# Refining a helical minibinder against a bacterial MPN domain protein

The binder covers a mostly helical surface of a bacterial MPN domain-containing protein. Two phenylalanines lie at the centre of this patch, with arginines and a short strand to one side and a loop bearing aromatic residues to the other.

Target sequence: MAHKKEVIRISRGAIDLLLVEARANPNIECCGLLGGRDGLISAVLPAKNALQSAKAYEIASEELFALFRRTRAEALEHLGIYHSHPKGENSPSPLDLERAFYPDAAYLIISPDLNASHPVRAFRIVAGRARELPLEIV

Starting binder, 65 residues: MTNLEKLLKEIEEDMEEIKKESRSNGSTDAAKYVKIYAPFADHLKAQMRRHRRRRRRRRRRRRRR

The predicted pose of the binder on its target:
């Protein structure tokens, strides 16, 4: 019951930025952080995928720290983390589950496929298990 | 390994600075940023443990060869 009421809120502008980034390079997973205020995701903070891979991503720890400091400097909350799946479905892979370490964050996974009915999907990932959450575009 | 330790120390210093600012101005926003840093620190510690395990596996392989 409670999970059916939990909704991830995101601005149209943020959705559009995510799709543009995911579609810009079909051979590399894009990734980054999501920020906002009052639970509304409204800022996309792109990061370099240190693996330069279509099948996995990694944000270097120094860059991740700098992004967290940037959210603080801009008075933003860290609300989520995102990456794209240019070669496959936009659900969490086993590696995504293993590497998730923010149980309170929304994990958004983007498909660059123009025909996807749900090109952006959101998940909570806790203890290696994913639960999909509805997205509400505001 | 020293890069990860240096980063962890910087994170801990930022958390203390944020807590100090919160006490000075009465803001509750500091808790949000400290909450971000704690899982990140745990992640870095896990990376350091995995790095030590990889070094142990390489030494075992070299002894066998």
């Amino acid at each position: 019951m409670a999970h059916k009421k939990e909704v991830i809120r995101i601005s149209r502008g943020a959705i559009d930025l995510l799709l543009v980034e995911a579609r810009a390079n079909p051979n590399i997973e894009c990734c980054g952080l999501l920020g906002g205020r009052d639970g509304l995701i409204s800022a996309v903070l792109p990061a370099k995928n240190a693996l330069q891979s279509a099948k996995a991503y990694e944000i270097a720890s120094e860059e991740l720290f700098a992004l967290f400091r940037r959210t603080r400097a801009e008075a933003l909350e860290h609300l989520g983390i995102y990456h794209s799946h240019p070669k496959g479905e936009n659900s969490p892979s086993p590696l995504d589950l293993e590497r998730a370490f923010y149980p309170d964050a929304a994990y958004l996974i983007i498909s660059p496929d123009l025909n996807a009915s749900h090109p952006v999907r959101a998940f909570r990932i806790v203890a290696g298990r994913a639960r999909e959450l509805p997205l509400e575009i505001v | 390994m020293t890069n990860l330790e240096k980063l962890l120390k910087e994170i801990e210093e930022d958390m203390e600075e944020i807590k100090k600012e919160s006490r000075s101005n009465g803001s509750t926003d500091a808790a949000k940023y400290v909450k971000i840093y704690a899982p990140f620190a745990d992640h870095l510690k896990a990376q350091m443990r995995r790095h030590r395990r990889r070094r142990r596996r390489r030494r075992r392989r070299r002894r066998r060869r």

The binder's first helix lays Leu7, Glu10 and Ile11 against target Phe65 and pairs Asp14 with target Arg69. Its second helix sets Tyr33 against target Arg72, places Ile36, Tyr37 and Phe40 around target Phe68, and runs past the target loop at Phe101 and Tyr102.

All structures and outcomes here are computed predictions, with nothing measured at the bench. Each candidate is made from the working design, the best so far, and replaces it only by ranking higher. Mutations are always in the binder.

## 1. Position 33

With leucine in place of Tyr33, the candidate ranks lower than the starting design. The tyrosine rests against target Arg72 and hydrogen-bonds to the backbone of target Leu76. Leucine has neither a flat ring nor a hydroxyl, which may explain the loss, but its own contacts are unknown because the candidate cannot be placed reliably on the target.

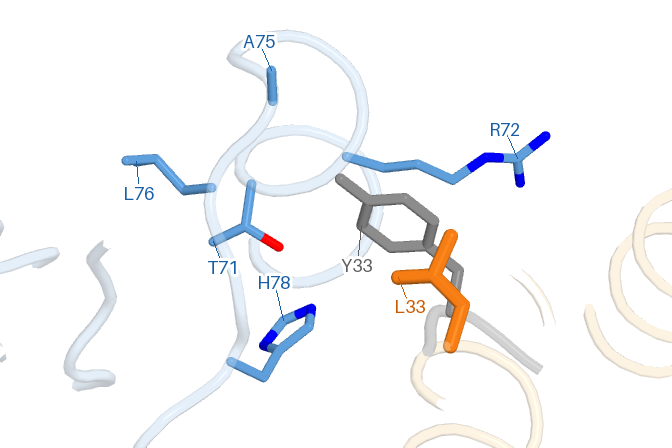
Leucine (orange) in place of Tyr33 (gray), with target residues including Arg72, Leu76 and His78 in blue. In every panel, a dashed line is a polar contact in that particular model; the discussion ignores those that don't recur across predictions.

## 2. Position 39

Asparagine in place of Pro39 ranks far higher and is carried forward. Both residues lie against target Tyr102, but their neighbours adjust: binder His43 gains a hydrogen bond to that tyrosine, and binder Ala46 reaches target Phe101. Proline lacks the amide hydrogen needed for regular helical bonding, so its removal probably lets the second helix settle along the aromatic loop.

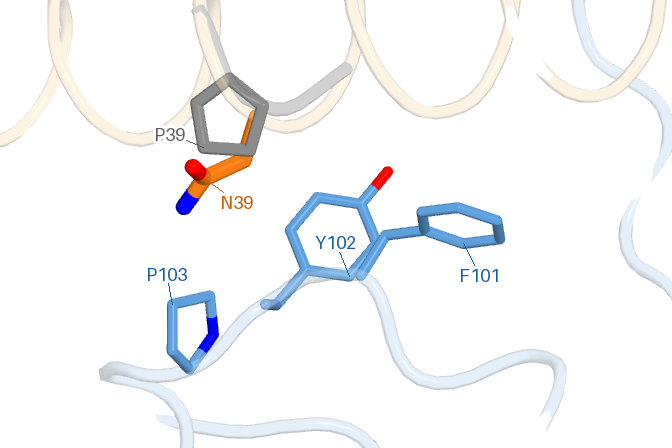
Asparagine in place of Pro39, beside target Phe101, Tyr102 and Pro103.

## 3. Position 10

Leucine in place of Glu10 leaves the ranking about the same, so glutamate stays. Either side chain touches target Phe65 from the first helix. The methylene groups of glutamate may already supply all the nonpolar surface this contact can use.

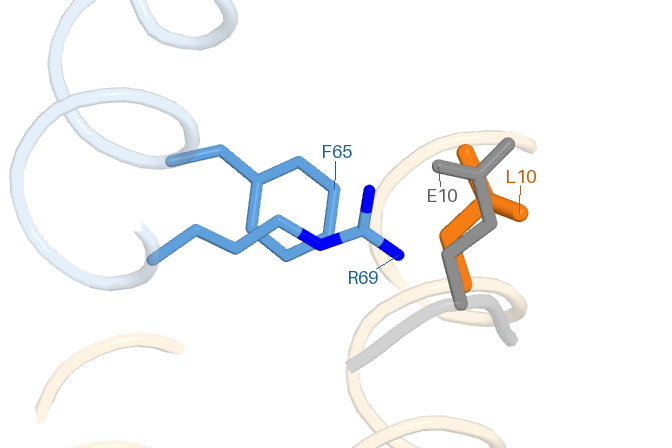
Leucine in place of Glu10, with target Phe65 and Arg69.

## 4. Positions 40 and 43

This candidate carries isoleucine in place of both Phe40 and His43, and it ranks far lower. Binder Ile40 still meets target Leu64, Phe65 and Phe68. Binder Ile43 still meets target Phe101 but cannot make histidine's hydrogen bond to target Tyr102, and binder Lys35 and Ala46 also lose contacts with that loop. The missing bond or a poor fit of the β-branched side chains could be responsible; the pair does not separate the two mutations.

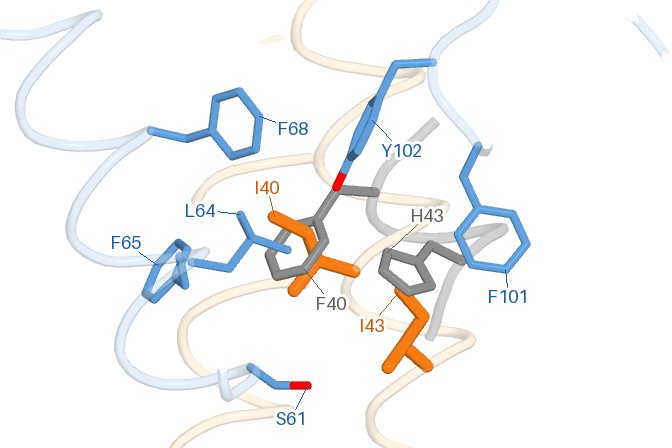
Isoleucine in place of Phe40 and His43, with target Leu64, Phe65, Phe68, Phe101 and Tyr102.

## 5. Positions 36 and 65

Valine in place of Ile36, together with aspartate in place of Arg65, ranks higher, and both enter the working design. Valine is one carbon smaller yet keeps the contacts with target Phe68 and His78. Binder residue 65 ends the arginine-rich tail and has no lasting contact with the target in either form. The contacts do not explain the gain or assign it to either mutation.

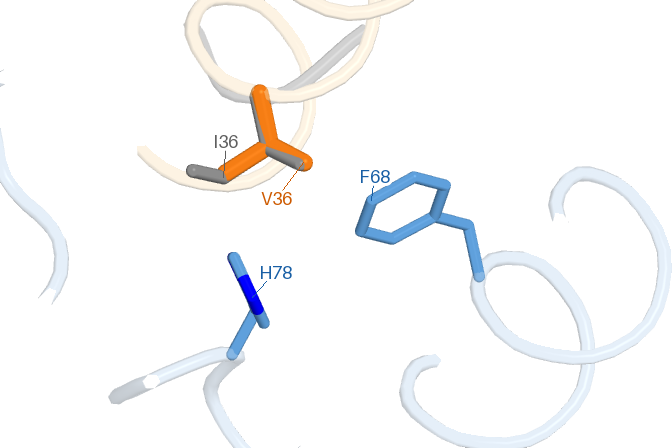
Valine in place of Ile36, with target Phe68 and His78.

## 6. Position 14

With glutamate in place of Asp14, the ranking is essentially unchanged. The longer acid keeps the salt bridge to target Arg69 and adds another to target Arg72, while binder Arg50 loses its bridge to target Glu58. These changes may offset one another, and aspartate remains.

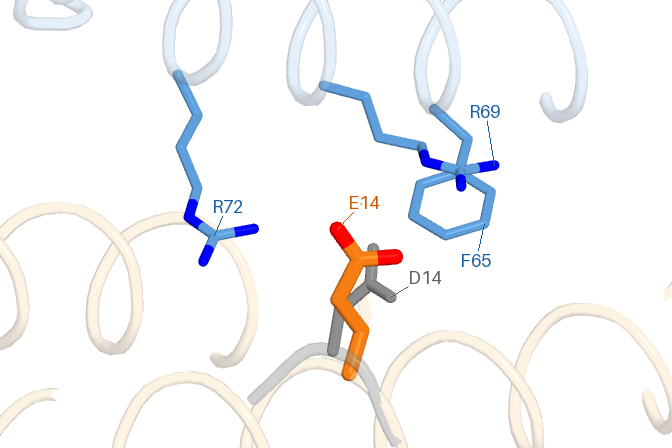
Glutamate in place of Asp14, with target Phe65, Arg69 and Arg72.

## 7. Positions 37 and 42

Valine in place of Tyr37 and glycine in place of Asp42 give a candidate that ranks about level with the working design. Binder residue 37 shifts its contact from target Phe65 to Phe68, and glycine gives up a marginal touch on target Phe101. The salt bridge from binder Asp14 and the hydrogen bond from binder Tyr33 disappear, perhaps balanced by new packing of binder Tyr33 and Val36 against target rings. Neither mutation is kept.

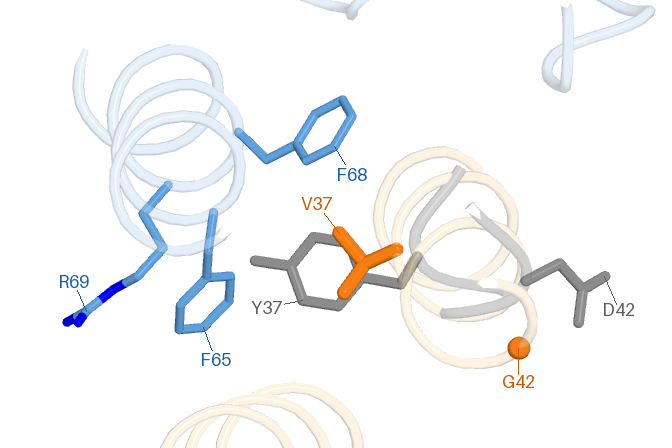
Valine in place of Tyr37 and glycine in place of Asp42, with target Phe65, Phe68 and Arg69.

## 8. Position 14

Phenylalanine in place of Asp14 ranks lower. The ring lies along target Arg69 and Arg72, but gives up aspartate's salt bridge to the former and its contact with target Phe65. Since glutamate is tolerated here, the likely lesson is that an acid suits this positively charged spot better than a bulky hydrophobic group.

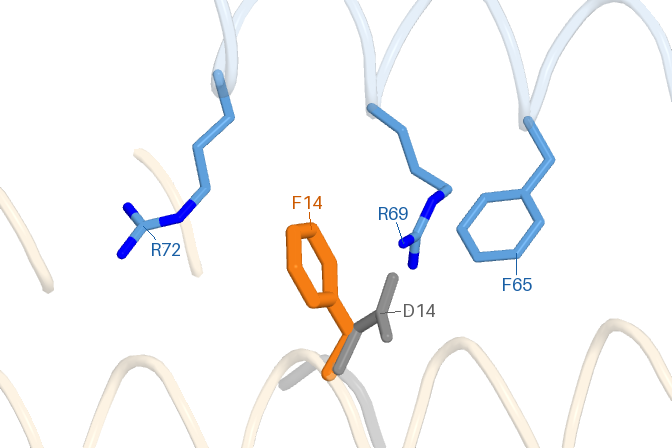
Phenylalanine in place of Asp14, with target Phe65, Arg69 and Arg72.

## 9. Positions 18, 33 and 40

Three mutations arrive together: leucine in place of Ile18, tryptophan in place of Tyr33 and methionine in place of Phe40. The candidate ranks higher and becomes the working design.

Leucine keeps the contact with target Arg72. Tryptophan forgoes the hydrogen bond to target Leu76 and spreads its larger ring system over target Phe68, Thr71, Arg72 and His78. Flexible methionine retains target Leu64, Phe65 and Phe68 while also reaching target Ser61 and Tyr102. Broader packing is a plausible cause, although no single mutation can take the credit.

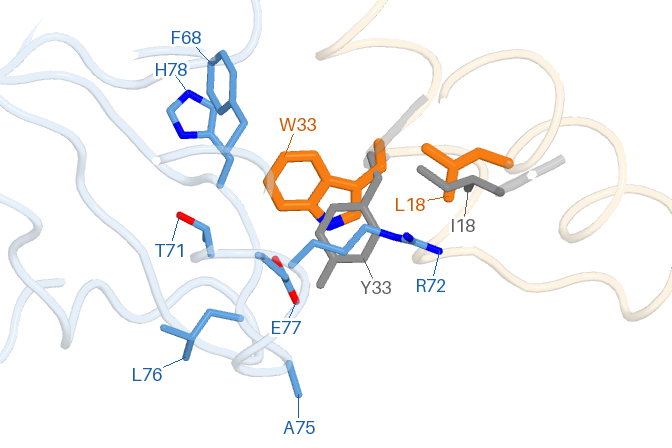
Tryptophan in place of Tyr33 and leucine in place of Ile18, with target Phe68, Thr71, Arg72 and His78.

## 10. Positions 32 and 59

The ranking holds steady with arginine in place of Lys32 and glycine in place of Arg59, so neither is adopted. The lysine forms a salt bridge with target Glu77, which arginine only grazes, suggesting that this bridge contributes little. Binder residue 59 has no persistent target contact before or after.

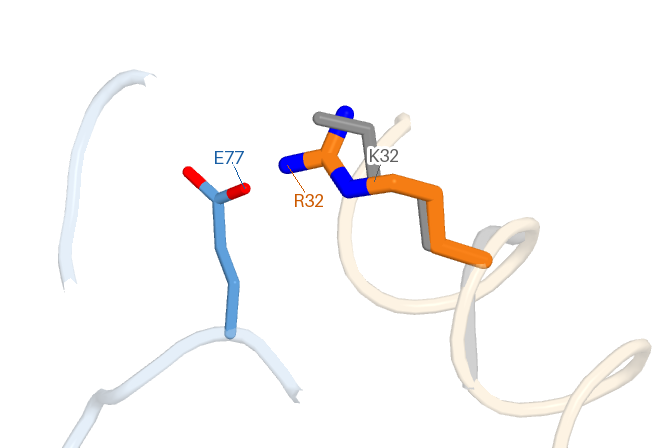
Arginine in place of Lys32, with target Glu77.

## 11. Position 42

Valine in place of Asp42 ranks about the same and is set aside. Each only brushes target Phe101, so the position probably lies too far toward the rim for a small hydrophobic group to bury useful surface.

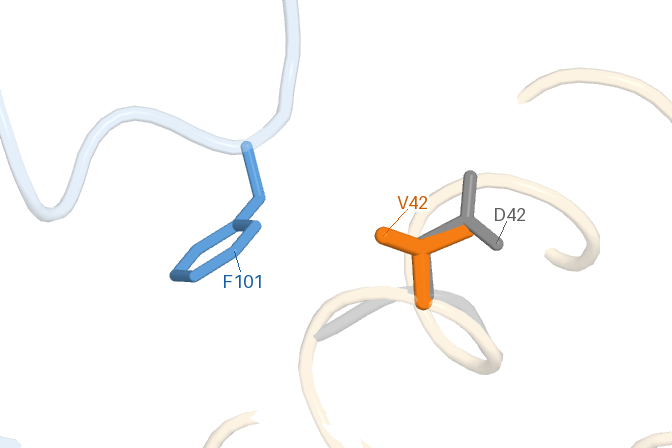
Valine in place of Asp42, with target Phe101.

## 12. Positions 21 and 44

Lysine in place of Glu21, paired with asparagine in place of Leu44, makes no clear difference to the ranking. Binder Glu21 pairs with target Arg72 in the starting design, but by now has no regular partner, and lysine finds none. Binder residue 44 skims target Ser61 in both forms. Such slight involvement may explain why a charge reversal and a polar replacement are tolerated.

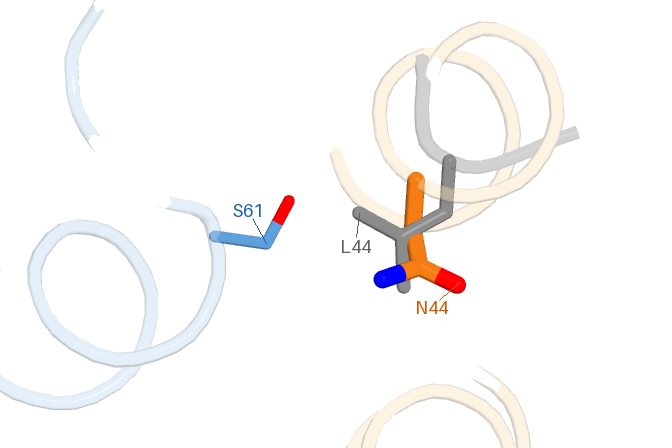
Asparagine in place of Leu44, with target Ser61.

## 13. Position 46

A candidate with valine in place of Ala46 roughly ties with the working design. Both side chains sit against target Phe101, while binder Gln47 loses its hydrogen bond to target Ser61. The extra bulk brings no evident net benefit, and alanine stays.

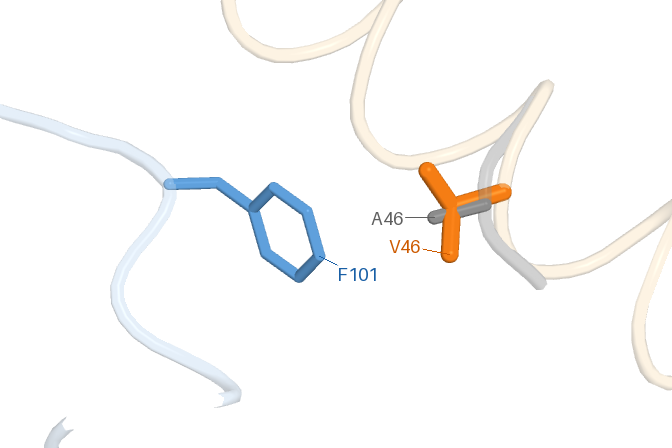
Valine in place of Ala46, with target Phe101.

## 14. Position 32

Arginine in place of Lys32, now on its own, ranks about the same. The salt bridge to target Glu77 gives way to a close approach to target Arg37, a like charge. Water may screen these charges enough to make the exchange unimportant. Lysine is retained.

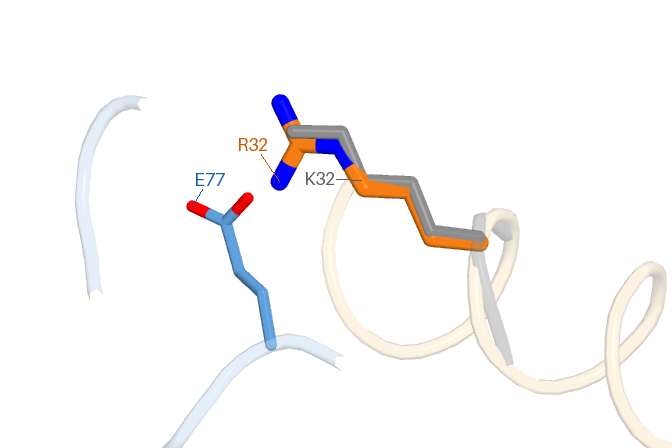
Arginine in place of Lys32, shown with target Glu77.

## 15. Positions 21 and 44

With tryptophan in place of Glu21 and methionine in place of Leu44, the ranking scarcely moves. Even tryptophan finds no stable target contact from binder position 21. Methionine meets target Ser61 more fully than leucine does, but binder Val36 and Tyr37 lose contact with target His78 and Phe68, respectively. Neither mutation is carried forward.

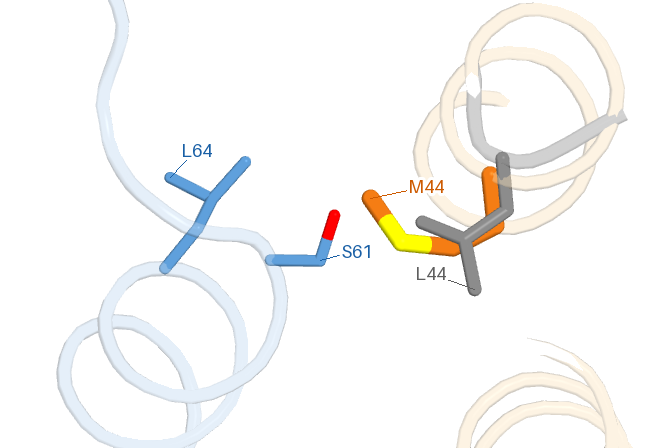
Methionine in place of Leu44, with target Ser61 and Leu64.

## 16. Positions 15 and 39

Isoleucine in place of Met15 and serine in place of Asn39 rank on a par with the working design, which stands. Binder residue 15 does not engage the target in either form. Serine lies against target Tyr102 as asparagine does, although binder Lys35 loses its bridge to target Asp104. The tie supports the inference that the earlier gain at position 39 comes mainly from removing proline.

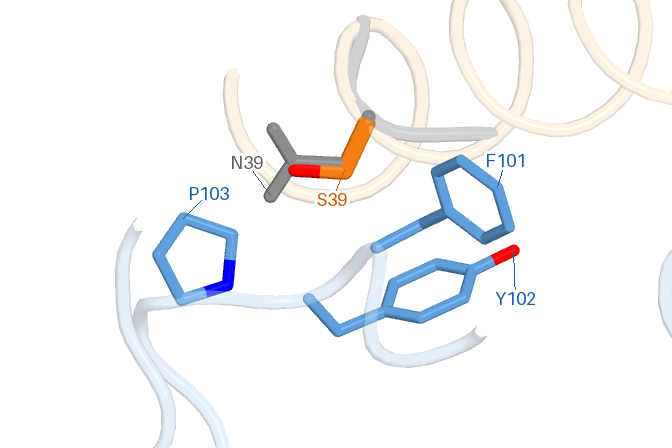
Serine in place of Asn39, with target Phe101, Tyr102 and Pro103.

## 17. Position 42

Tryptophan in place of Asp42 ranks about the same and is not kept. Its indole turns a glancing touch on target Phe101 into full contact. With glycine and valine also tolerated, this position appears largely indifferent to side-chain size, and added contact need not mean a higher rank.

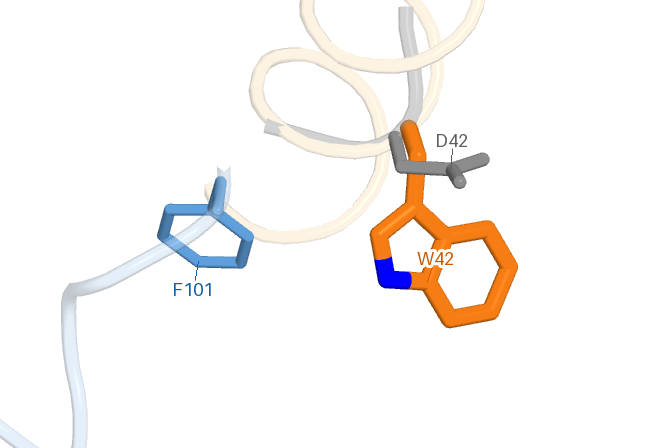
Tryptophan in place of Asp42, with target Phe101.

## What the target wants from a binder

The best design is candidate 9, which ranks far higher than the start and has a confidently predicted interface. It differs from the starting binder at Leu18, Trp33, Val36, Asn39, Met40 and Asp65.

Final binder: MTNLEKLLKEIEEDMEELKKESRSNGSTDAAKWVKVYANMADHLKAQMRRHRRRRRRRRRRRRRD

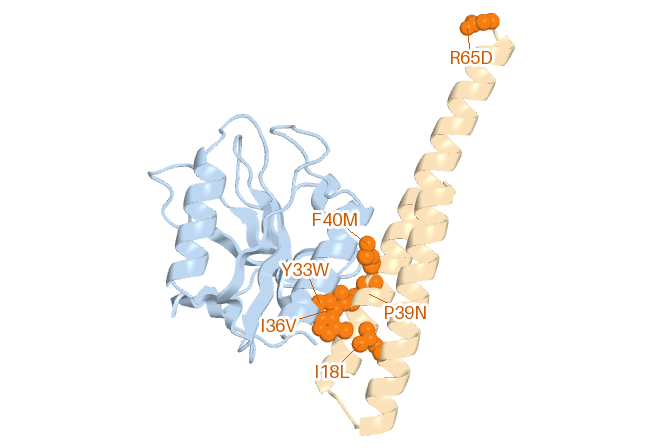
The final complex, with the target in pale blue, the binder in pale orange and side chains that differ from the start as orange spheres.

The predictions favor a hydrophobic face over target Phe65 and Phe68, built from binder Leu7, Ile11, Val36, Tyr37 and Met40. Phenylalanine also serves at binder position 40, and valine is tolerated at 37. Beside this core, they favor a large aromatic residue at binder position 33, against target Arg72, and an acid at 14, facing target Arg69. Along target Phe101 and Tyr102, the preferred designs have a small polar residue at binder position 39 and a hydrogen-bonding histidine at 43.

In the binder, the predictions argue against proline at 39, leucine at 33, phenylalanine at 14 and the pair of isoleucines at 40 and 43. Positions 10, 15, 21, 32, 42, 44, 46 and 59 accept the replacements tried without a clear change in predicted binding, so extra hydrophobic bulk at the rim is expected to offer little.